Side-chain replacements in a nanobody directed at bacterial riboflavin synthase

A tyrosine on a β-strand, surrounded by small and aliphatic side chains, marked the chosen site on bacterial riboflavin synthase. All structures and effects described here are unverified predictions from a structural model, not measurements.

Target sequence: MDKIFTGVVQGTALILKIEENNDHLIHIVQFPEELLTGLAIGDSVSYNGCCLTVAAIDNSHVGFYLFTDTLLKTALGRLAAGDKVNIERVAA

Starting nanobody sequence: QVQLQESGGGLVQPGGSLRLSCIASGRTLDDSIMGWFRQVPGKERTFVSGISLSSGDTYYVNSVKGRFTISRDRAKNTVYLQMNSLKPEDTAVYYCAAFQISLASHYWGQGTQVTVSS

Structure prediction before any mutation:
Amino acid sequence: MDKIFTGVVQGTALILKIEENNDHLIHIVQFPEELLTGLAIGDSVSYNGCCLTVAAIDNSHVGFYLFTDTLLKTALGRLAAGDKVNIERVAA
Amino acid sequence: QVQLQESGGGLVQPGGSLRLSCIASGRTLDDSIMGWFRQVPGKERTFVSGISLSSGDTYYVNSVKGRFTISRDRAKNTVYLQMNSLKPEDTAVYYCAAFQISLASHYWGQGTQVTVSS
């Protein structure tokens, strides 16, 4: 019964590393276990309120691309390694 | 350290098929996700499909499930995207991508144009 009403999982995740290129960033982010269950590459998550696609997963580390349009329209470009971010996603 | 080279794009009629290839050269990527993003002019790149080079697990965006198949040939360091039942909305530049979390490394190819038009 909980998949209809409680299908949103939320929490905070820790930015471990940011790499910069000309037209985008990548973030490597450590997710707590409750955010990892059922998470797959290609899923969309809310990342401080911005919709991002999961690009890679290795154990508890999740990778994201942050492309130029997203960086121009949001405050995500001001984040740094060691910052925490709010994550929301649909479970199952 | 890694170069990705796409090939296989082109012009095709609706309902047709294309097979994209992405050859990886340089350092080994055995703990990486390789796959494909696509970009329509004026929009950001969006995920299409990926394959874990460690587990072999495959991933697809919903709009291509049942029509596209990702695969790999380990001996040739090549990832393929078989695109069947192509639609005009599949028209885009397709980029091969590799993401290696352990090294915080990522790589893009130069892109290959796919055009679906009658």
């Amino acid at each position: 019964m909980d998949k209809i009403f409680t299908g949103v999982v939320q929490g905070t995740a820790l930015i471990l590393k940011i790499e910069e290129n000309n037209d985008h960033l990548i973030h490597i982010v450590q997710f707590p276990e409750e955010l990892l269950t059922g998470l797959a590459i290609g899923d969309s998550v809310s990342y401080n309120g911005c919709c991002l696609t999961v690009a890679a997963i290795d154990n508890s580390h999740v990778g994201f691309y942050l492309f130029t349009d997203t960086l121009l329209k949001t405050a995500l470009g001001r984040l740094a390694a060691g910052d925490k971010v709010n994550i929301e996603r649909v479970a199952a | 350290q890694v170069q990705l080279q796409e090939s296989g794009g082109g012009l095709v009629q609706p309902g047709g098929s294309l097979r994209l290839s992405c050859i990886a050269s340089g350092r080994t990527l055995d703990d990486s996700i390789m796959g494909w993003f696509r970009q329509v002019p004026g929009k950001e790149r969006t995920f299409v499909s990926g394959i874990s080079l460690s587990s072999g697990d495959t991933y697809y965006v919903n709009s291509v499930k049942g029509r596209f198949t990702i695969s790999r040939d380990r001996a040739k360091n090549t990832v393929y995207l078989q695109m069947n039942s192509l639609k005009p909305e599949d028209t885009a530049v397709y980029y091969c991508a590799a993401f290696q979390i352990s090294l915080a490394s990522h790589y893009w190819g130069q892109g290959t144009q796919v055009t679906v038009s009658s």

Residues were numbered sequentially along each chain, not by an antibody scheme. At the start, the binder's framework residues Phe37 and Trp108 lay against that tyrosine, target Tyr65, as did Phe99 and His106 of its CDR3 loop. Each candidate was made from the template, the best design up to that point, and compared with it. All replacements were in the binder.

1. Methionine in place of Tyr59 (CDR2) and aspartate in place of Ser105 (CDR3) were predicted to weaken binding greatly. Tyr59 had rested on target loop residues Ala40 and Ile41, while Ser105 only grazed target Ile26. The candidate had no reliable pose, so the loss of an aromatic ring could not be separated from the added charge.

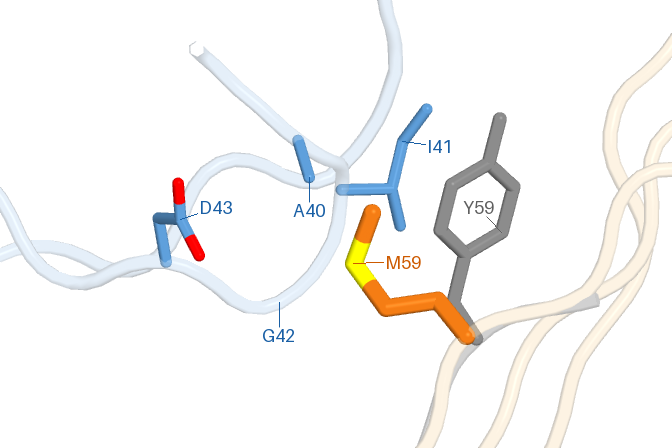
Methionine in place of Tyr59, overlaid on the template's pose near target Ala40 and Ile41, with the old side chain gray, the new one orange and target residues blue. These views use one predicted model apiece and draw its polar contacts as dashes; the text counts only contacts that most of the models share.

2. With valine in place of Ile101 and proline in place of Ala104, both in CDR3, the candidate was expected to be a much weaker binder. Ile101 had nestled among target Ile28, Ala56, Ile57, Asp58, His61 and Val62, and Ala104 against target Lys17. No dependable pose emerged. Valine may have underfilled the pocket, or proline may have strained the loop.

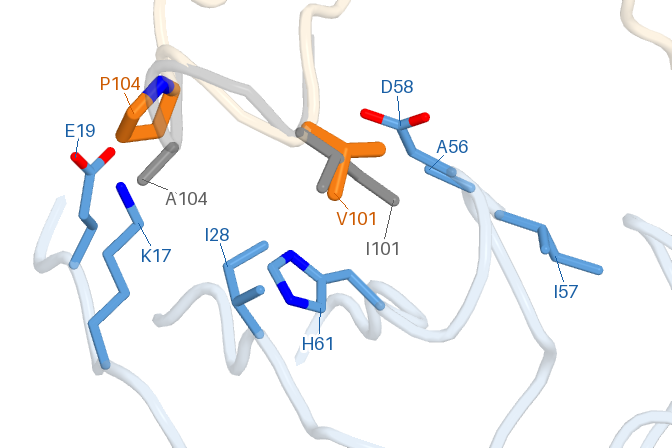
Valine at 101 and proline at 104, with target Lys17, Ile28 and Ala56.

3. Leucine in place of Phe99, proline in place of Ala104 and arginine in place of His106 made a far poorer predicted binder. Within CDR3, Phe99 had covered a hydrophobic patch including target Ile26, Ala56 and Tyr65, and His106 had hydrogen-bonded to target Asn21 and His24. The complex could not be modelled with confidence, leaving the cause open.

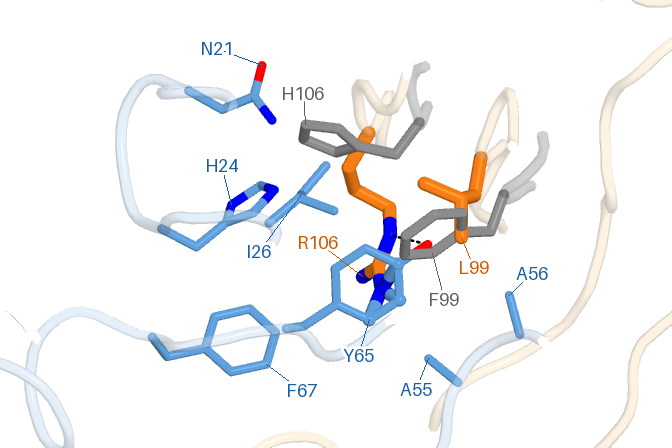
Leucine at 99 and arginine at 106, with target His24, Ile26 and Tyr65.

4. Phenylalanine in place of Tyr59, tyrosine in place of Phe99 and tryptophan in place of Ile101 were predicted to destabilize the complex severely. The new contacts could not be established. Tryptophan was plausibly too large for the pocket beside target Ile28, and the hydroxyl at 99 may have lacked a partner.

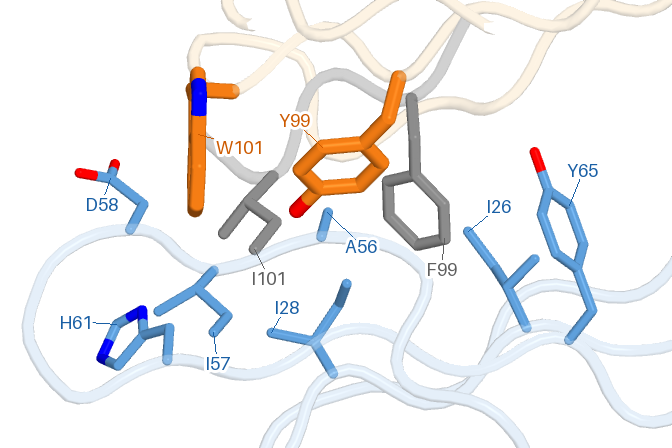
Tryptophan at 101 and tyrosine at 99, overlaid on the template's pose near target Ile28, Ala56 and Tyr65.

5. Methionine in place of Phe99, asparagine in place of Gln100 and lysine in place of Ser105, all in CDR3, were predicted to strengthen binding. Flexible Met99 kept most of the hydrophobic patch, exchanging target Ile28 for Phe64. Lys105 reached the oppositely charged target Glu19, while position 100 still made no lasting contact. Binder Ala98 gained a backbone hydrogen bond to target Tyr65, although binder His106 lost its side-chain bonds to target Asn21 and His24. No single replacement could be credited, and all three entered the template.

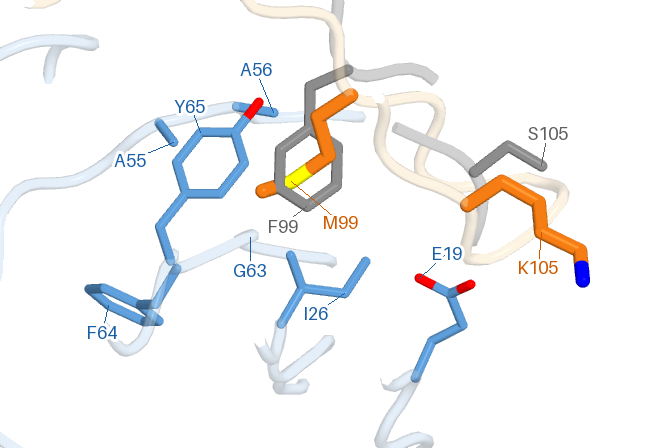
Methionine at 99 and lysine at 105, with target Glu19, Ile26 and Tyr65.

6. The CDR3 candidate with tyrosine in place of Ile101, aspartate in place of Ser102 and valine in place of Ala104 was a much poorer predicted binder. It found no reliable pose. Ser102 had just brushed target Asp58, so aspartate may have met charge repulsion, while tyrosine may have crowded the pocket at 101.

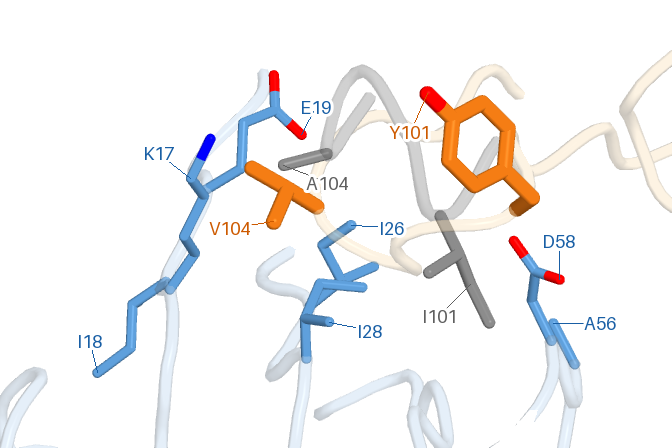
Tyrosine at 101 and valine at 104, overlaid on the template's pose near target Lys17, Ile28 and Asp58.

7. Phenylalanine in place of Tyr59, valine in place of Ala104 and phenylalanine in place of Tyr107 (CDR3) were predicted to diminish binding sharply. Phe59 added target Ala40 to its contacts and Val104 added target Ile28, while position 107 lost a glancing contact with target Asn21. Backbone hydrogen bonds from binder Ala98 to target Tyr65 and from binder His106 to target Glu19 disappeared, although His106 regained its original bonds. The branched valine may have shifted the loop.

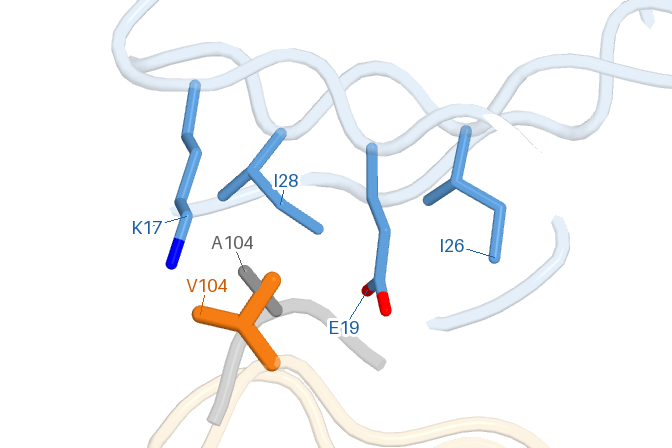
Valine at 104, with target Lys17, Glu19, Ile26 and Ile28.

8. Tyrosine in place of Ala98, threonine in place of Ala104 and arginine in place of Lys105, all in CDR3, were predicted to weaken binding substantially. Tyr98 lost the backbone hydrogen bond to target Tyr65. Thr104 touched target Glu19 as well as Lys17, but Arg105 no longer held Glu19 despite its positive charge. A new salt bridge from binder Arg45 to target Asp23 apparently did not compensate.

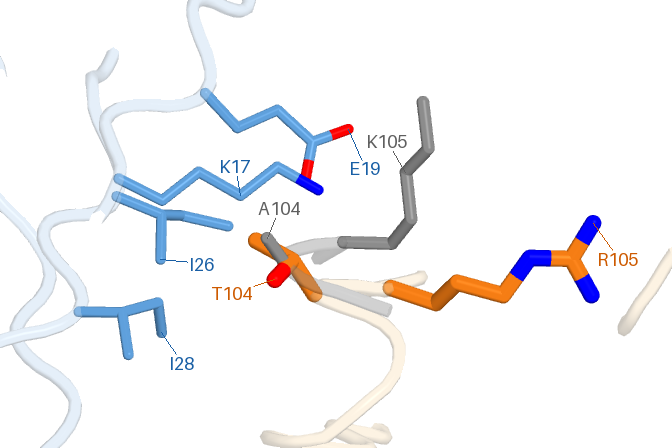
Threonine at 104 and arginine at 105, with target Lys17 and Glu19.

9. Glycine in place of Ala104, tyrosine in place of His106 and tryptophan in place of Tyr107 left predicted binding essentially unchanged. Gly104 only skimmed the target, and Trp107 made no lasting contact. Tyr106 covered much the same surface as histidine, trading hydrogen bonds to target Glu19 for bonds to the backbone of target Asn21 and His24. Binder Lys105 formed a salt bridge with Glu19. Gains and losses seemed to balance, and the template was retained.

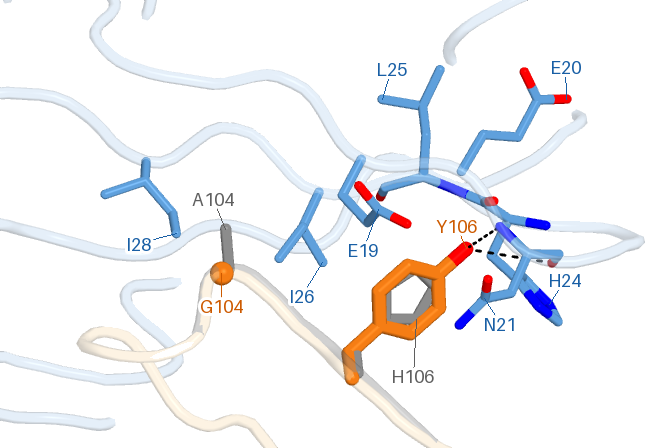
Tyrosine at 106 and glycine at 104, with target Glu19, Asn21, His24 and Ile26.

10. A much weaker binder was expected with alanine in place of Ile101, phenylalanine in place of Lys105 and serine in place of His106. No credible pose was obtained. Alanine would have left the pocket beside target Ile28 largely empty, and phenylalanine offered no charge to target Glu19. Serine's own effect could not be separated from these.

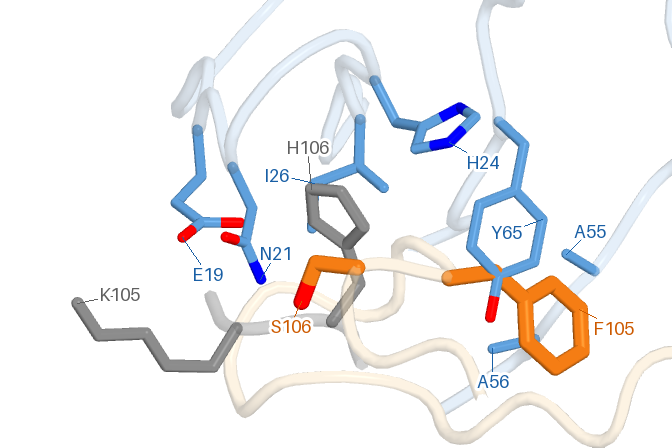
Serine at 106 and phenylalanine at 105, overlaid on the template's pose near target Glu19, Asn21 and His24.

11. Threonine in place of Tyr59, tyrosine in place of Ala97 (CDR3) and phenylalanine in place of Ile101 were predicted to destabilize the complex greatly. Ala97 had been only at the edge of target Tyr65. The candidate's placement was uncertain, but threonine may have fallen short of target Ile41, and a rigid ring may not have fitted at 101.

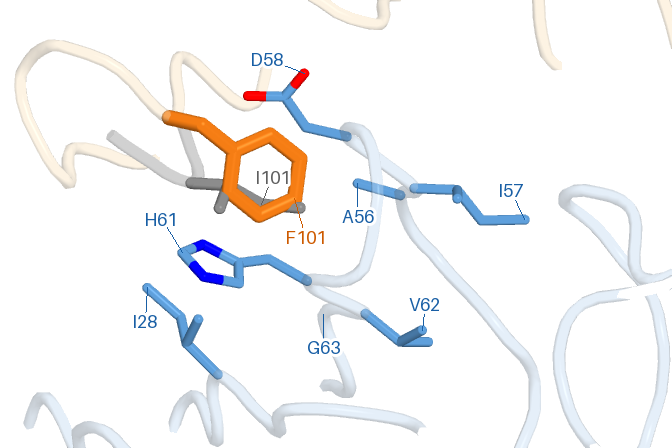
Phenylalanine at 101, with target Ile28, Ala56, Asp58 and His61.

12. Leucine in place of Ile33 (CDR1), phenylalanine in place of Tyr59 and proline in place of Ala104 gave a far poorer predicted binder. Ile33 had leaned on target Ile41 and Ala56. With no reliable pose, contacts could not explain the result, though proline at 104 had again accompanied a large decline.

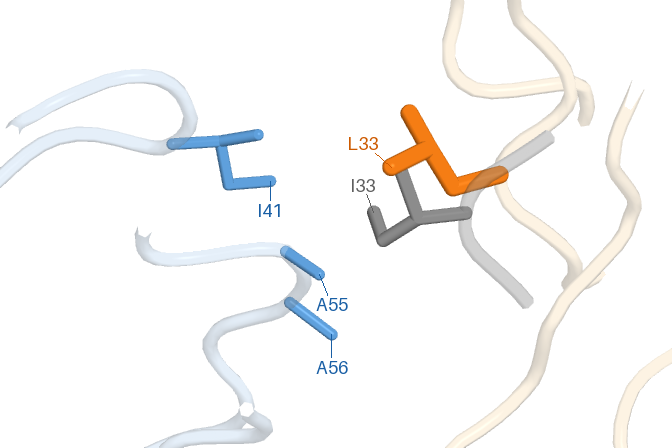
Leucine at 33, with target Ile41, Ala55 and Ala56.

13. Leucine in place of both Ile33 and Ile101, with valine in place of Ala97, was predicted to diminish binding steeply. The candidate did not settle convincingly on the target. All three replacements preserved hydrophobicity, which suggested that shape mattered at one or more of these positions.

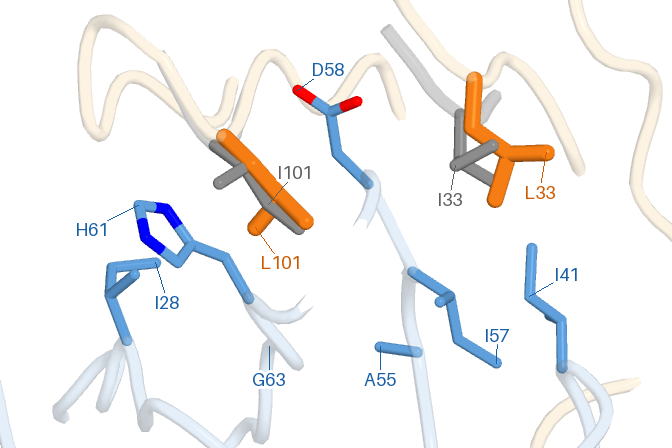
Leucine at 101 and 33, with target Ile28, Ile41 and Ile57.

14. With leucine in place of Tyr59, glutamate in place of Ala97 and alanine in place of Met99, the candidate was expected to be a far weaker binder. It too lacked a dependable pose. Alanine probably uncovered the patch around target Ile26 and Tyr65, and glutamate would have brought a charge to its mostly nonpolar edge.

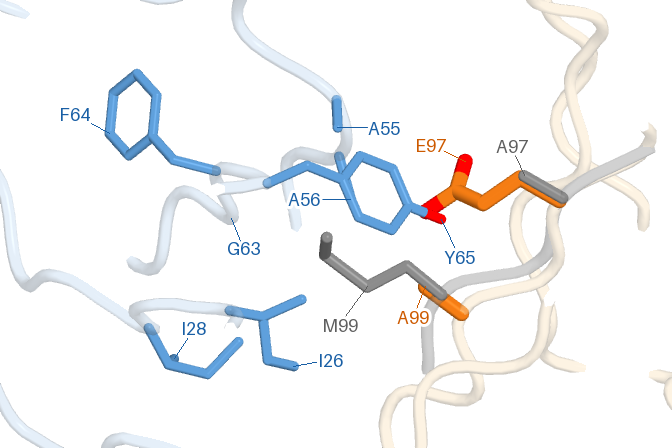
Alanine at 99 and glutamate at 97, overlaid on the template's pose near target Ile26, Ala55 and Tyr65.

15. Phenylalanine in place of Ile33, methionine in place of Ala98 and leucine in place of His106 were predicted to weaken binding greatly. Phe33 kept target Ile41 but lost Ala56, and Met98 lost the bond to target Tyr65. Leu106, unable to hydrogen-bond through its side chain, let go of target Glu19. Binder framework residues Phe37, Glu44 and Phe47 also shed contacts, suggesting a shift of the whole nanobody.

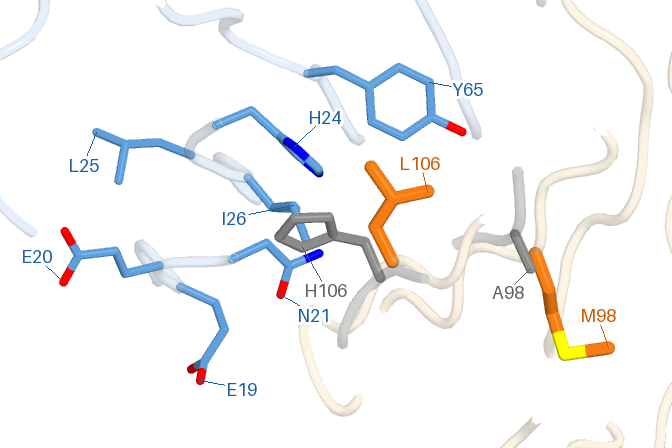
Leucine at 106 and methionine at 98, with target Glu19, His24 and Tyr65.

16. Tyrosine in place of Ser32 and threonine in place of Ile33, both in CDR1, made a better predicted binder. Position 32 made no lasting contact before or after, and the smaller Thr33 kept target Ala56 but released Ile41. Binder Ala97 settled against target Tyr65, while binder His106 lost its backbone bond to target Glu19. These contacts did not clearly explain the gain. Both replacements joined the template.

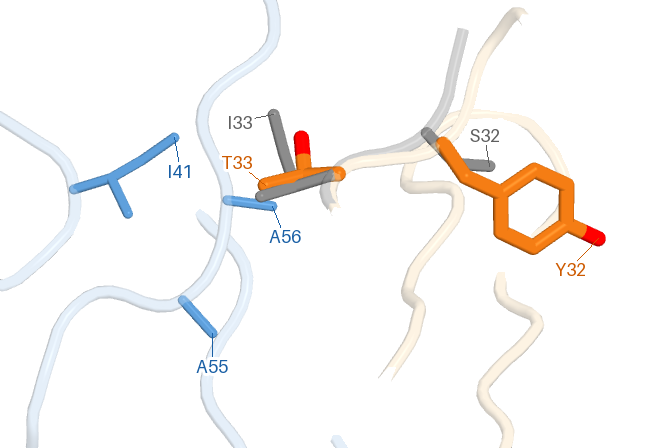
Threonine at 33 and tyrosine at 32, with target Ile41, Ala55 and Ala56.

17. Valine in place of Met34 (CDR1), lysine in place of Ser52 (CDR2) and serine in place of His106 were predicted to boost binding. Position 34 stayed off the interface, while the long Lys52 reached a new hydrogen bond with the backbone of target Ile57. Ser106 covered less surface than histidine but hydrogen-bonded to target Asn21 and His24. Binder Trp108 also bonded to His24, and binder Arg45 paired with target Asp23. These links apparently outweighed lost bonds, including those from binder Ala98 and Ser102. All three replacements were carried forward, which suggested that serine was not the main liability in candidate 10.

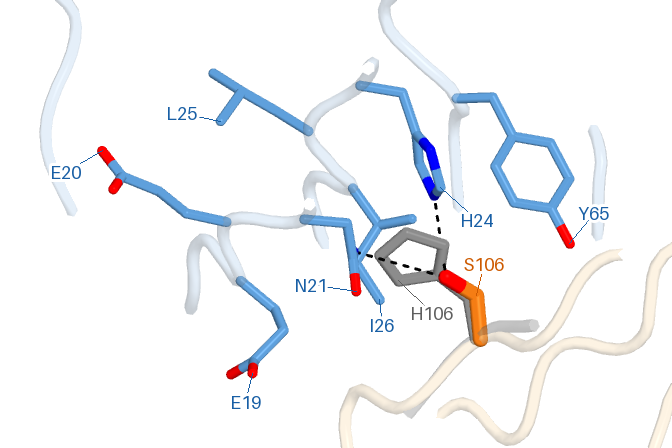
Serine at 106, with target Asn21, His24, Ile26 and Tyr65.

18. Tyrosine in place of Ala97 and glutamate in place of Leu103 (CDR3) made little difference to predicted binding. Tyr97 kept target Tyr65 and added a hydrogen bond to the backbone of target Ala55, whereas Glu103, like leucine, only grazed target Lys17. Lost contacts, including binder Arg45's salt bridge and binder Ser106's bond to target His24, may have offset the addition. The template was retained.

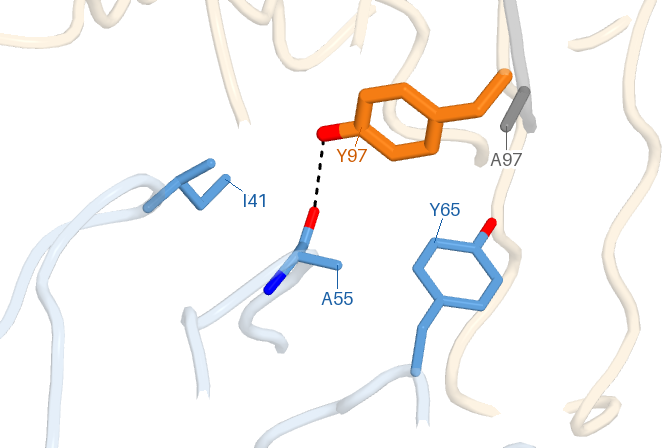
Tyrosine at 97, with target Ile41, Ala55 and Tyr65.

Candidate 17 was the best design overall, with a confidently modelled interface, and was expected to be a much stronger binder than the starting nanobody. It carried Tyr32, Thr33, Val34, Lys52, Met99, Asn100, Lys105 and Ser106.

Final sequence: QVQLQESGGGLVQPGGSLRLSCIASGRTLDDYTVGWFRQVPGKERTFVSGIKLSSGDTYYVNSVKGRFTISRDRAKNTVYLQMNSLKPEDTAVYYCAAMNISLAKSYWGQGTQVTVSS

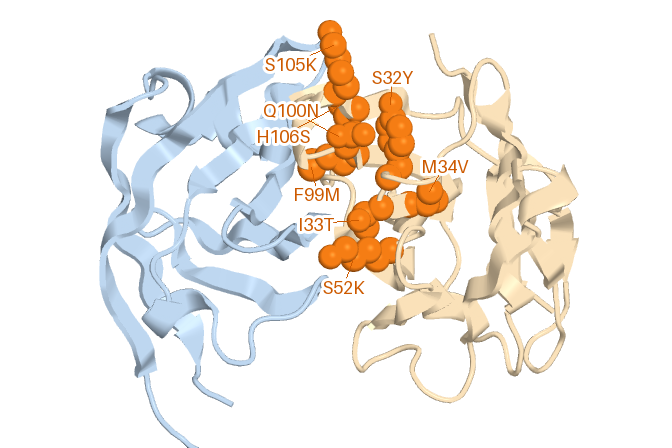
The final complex, with the target pale blue, the binder pale orange and side chains that differ from the start as orange spheres.

The predictions favored a hydrophobic center with polar links around it. Binder Phe37, Met99 and Trp108 surrounded target Tyr65, Ile101 filled the pocket beside target Ile28, and Phe47 and Tyr59 covered target Ile41. At the rim, they favored binder Lys105 opposite target Glu19, Arg45 opposite target Asp23 and Lys52 at the backbone of target Ile57. Position 106 suited a hydrogen-bonding side chain (serine, histidine or tyrosine) facing target Asn21 and His24.

Because replacements always came in groups, the cautions were inferences. Every candidate that replaced binder Ile101 or Tyr59, enlarged Ala98, or put leucine or phenylalanine at 33 was a far poorer predicted binder. So was every candidate with proline, valine or threonine at 104, where the predictions favored alanine and tolerated glycine.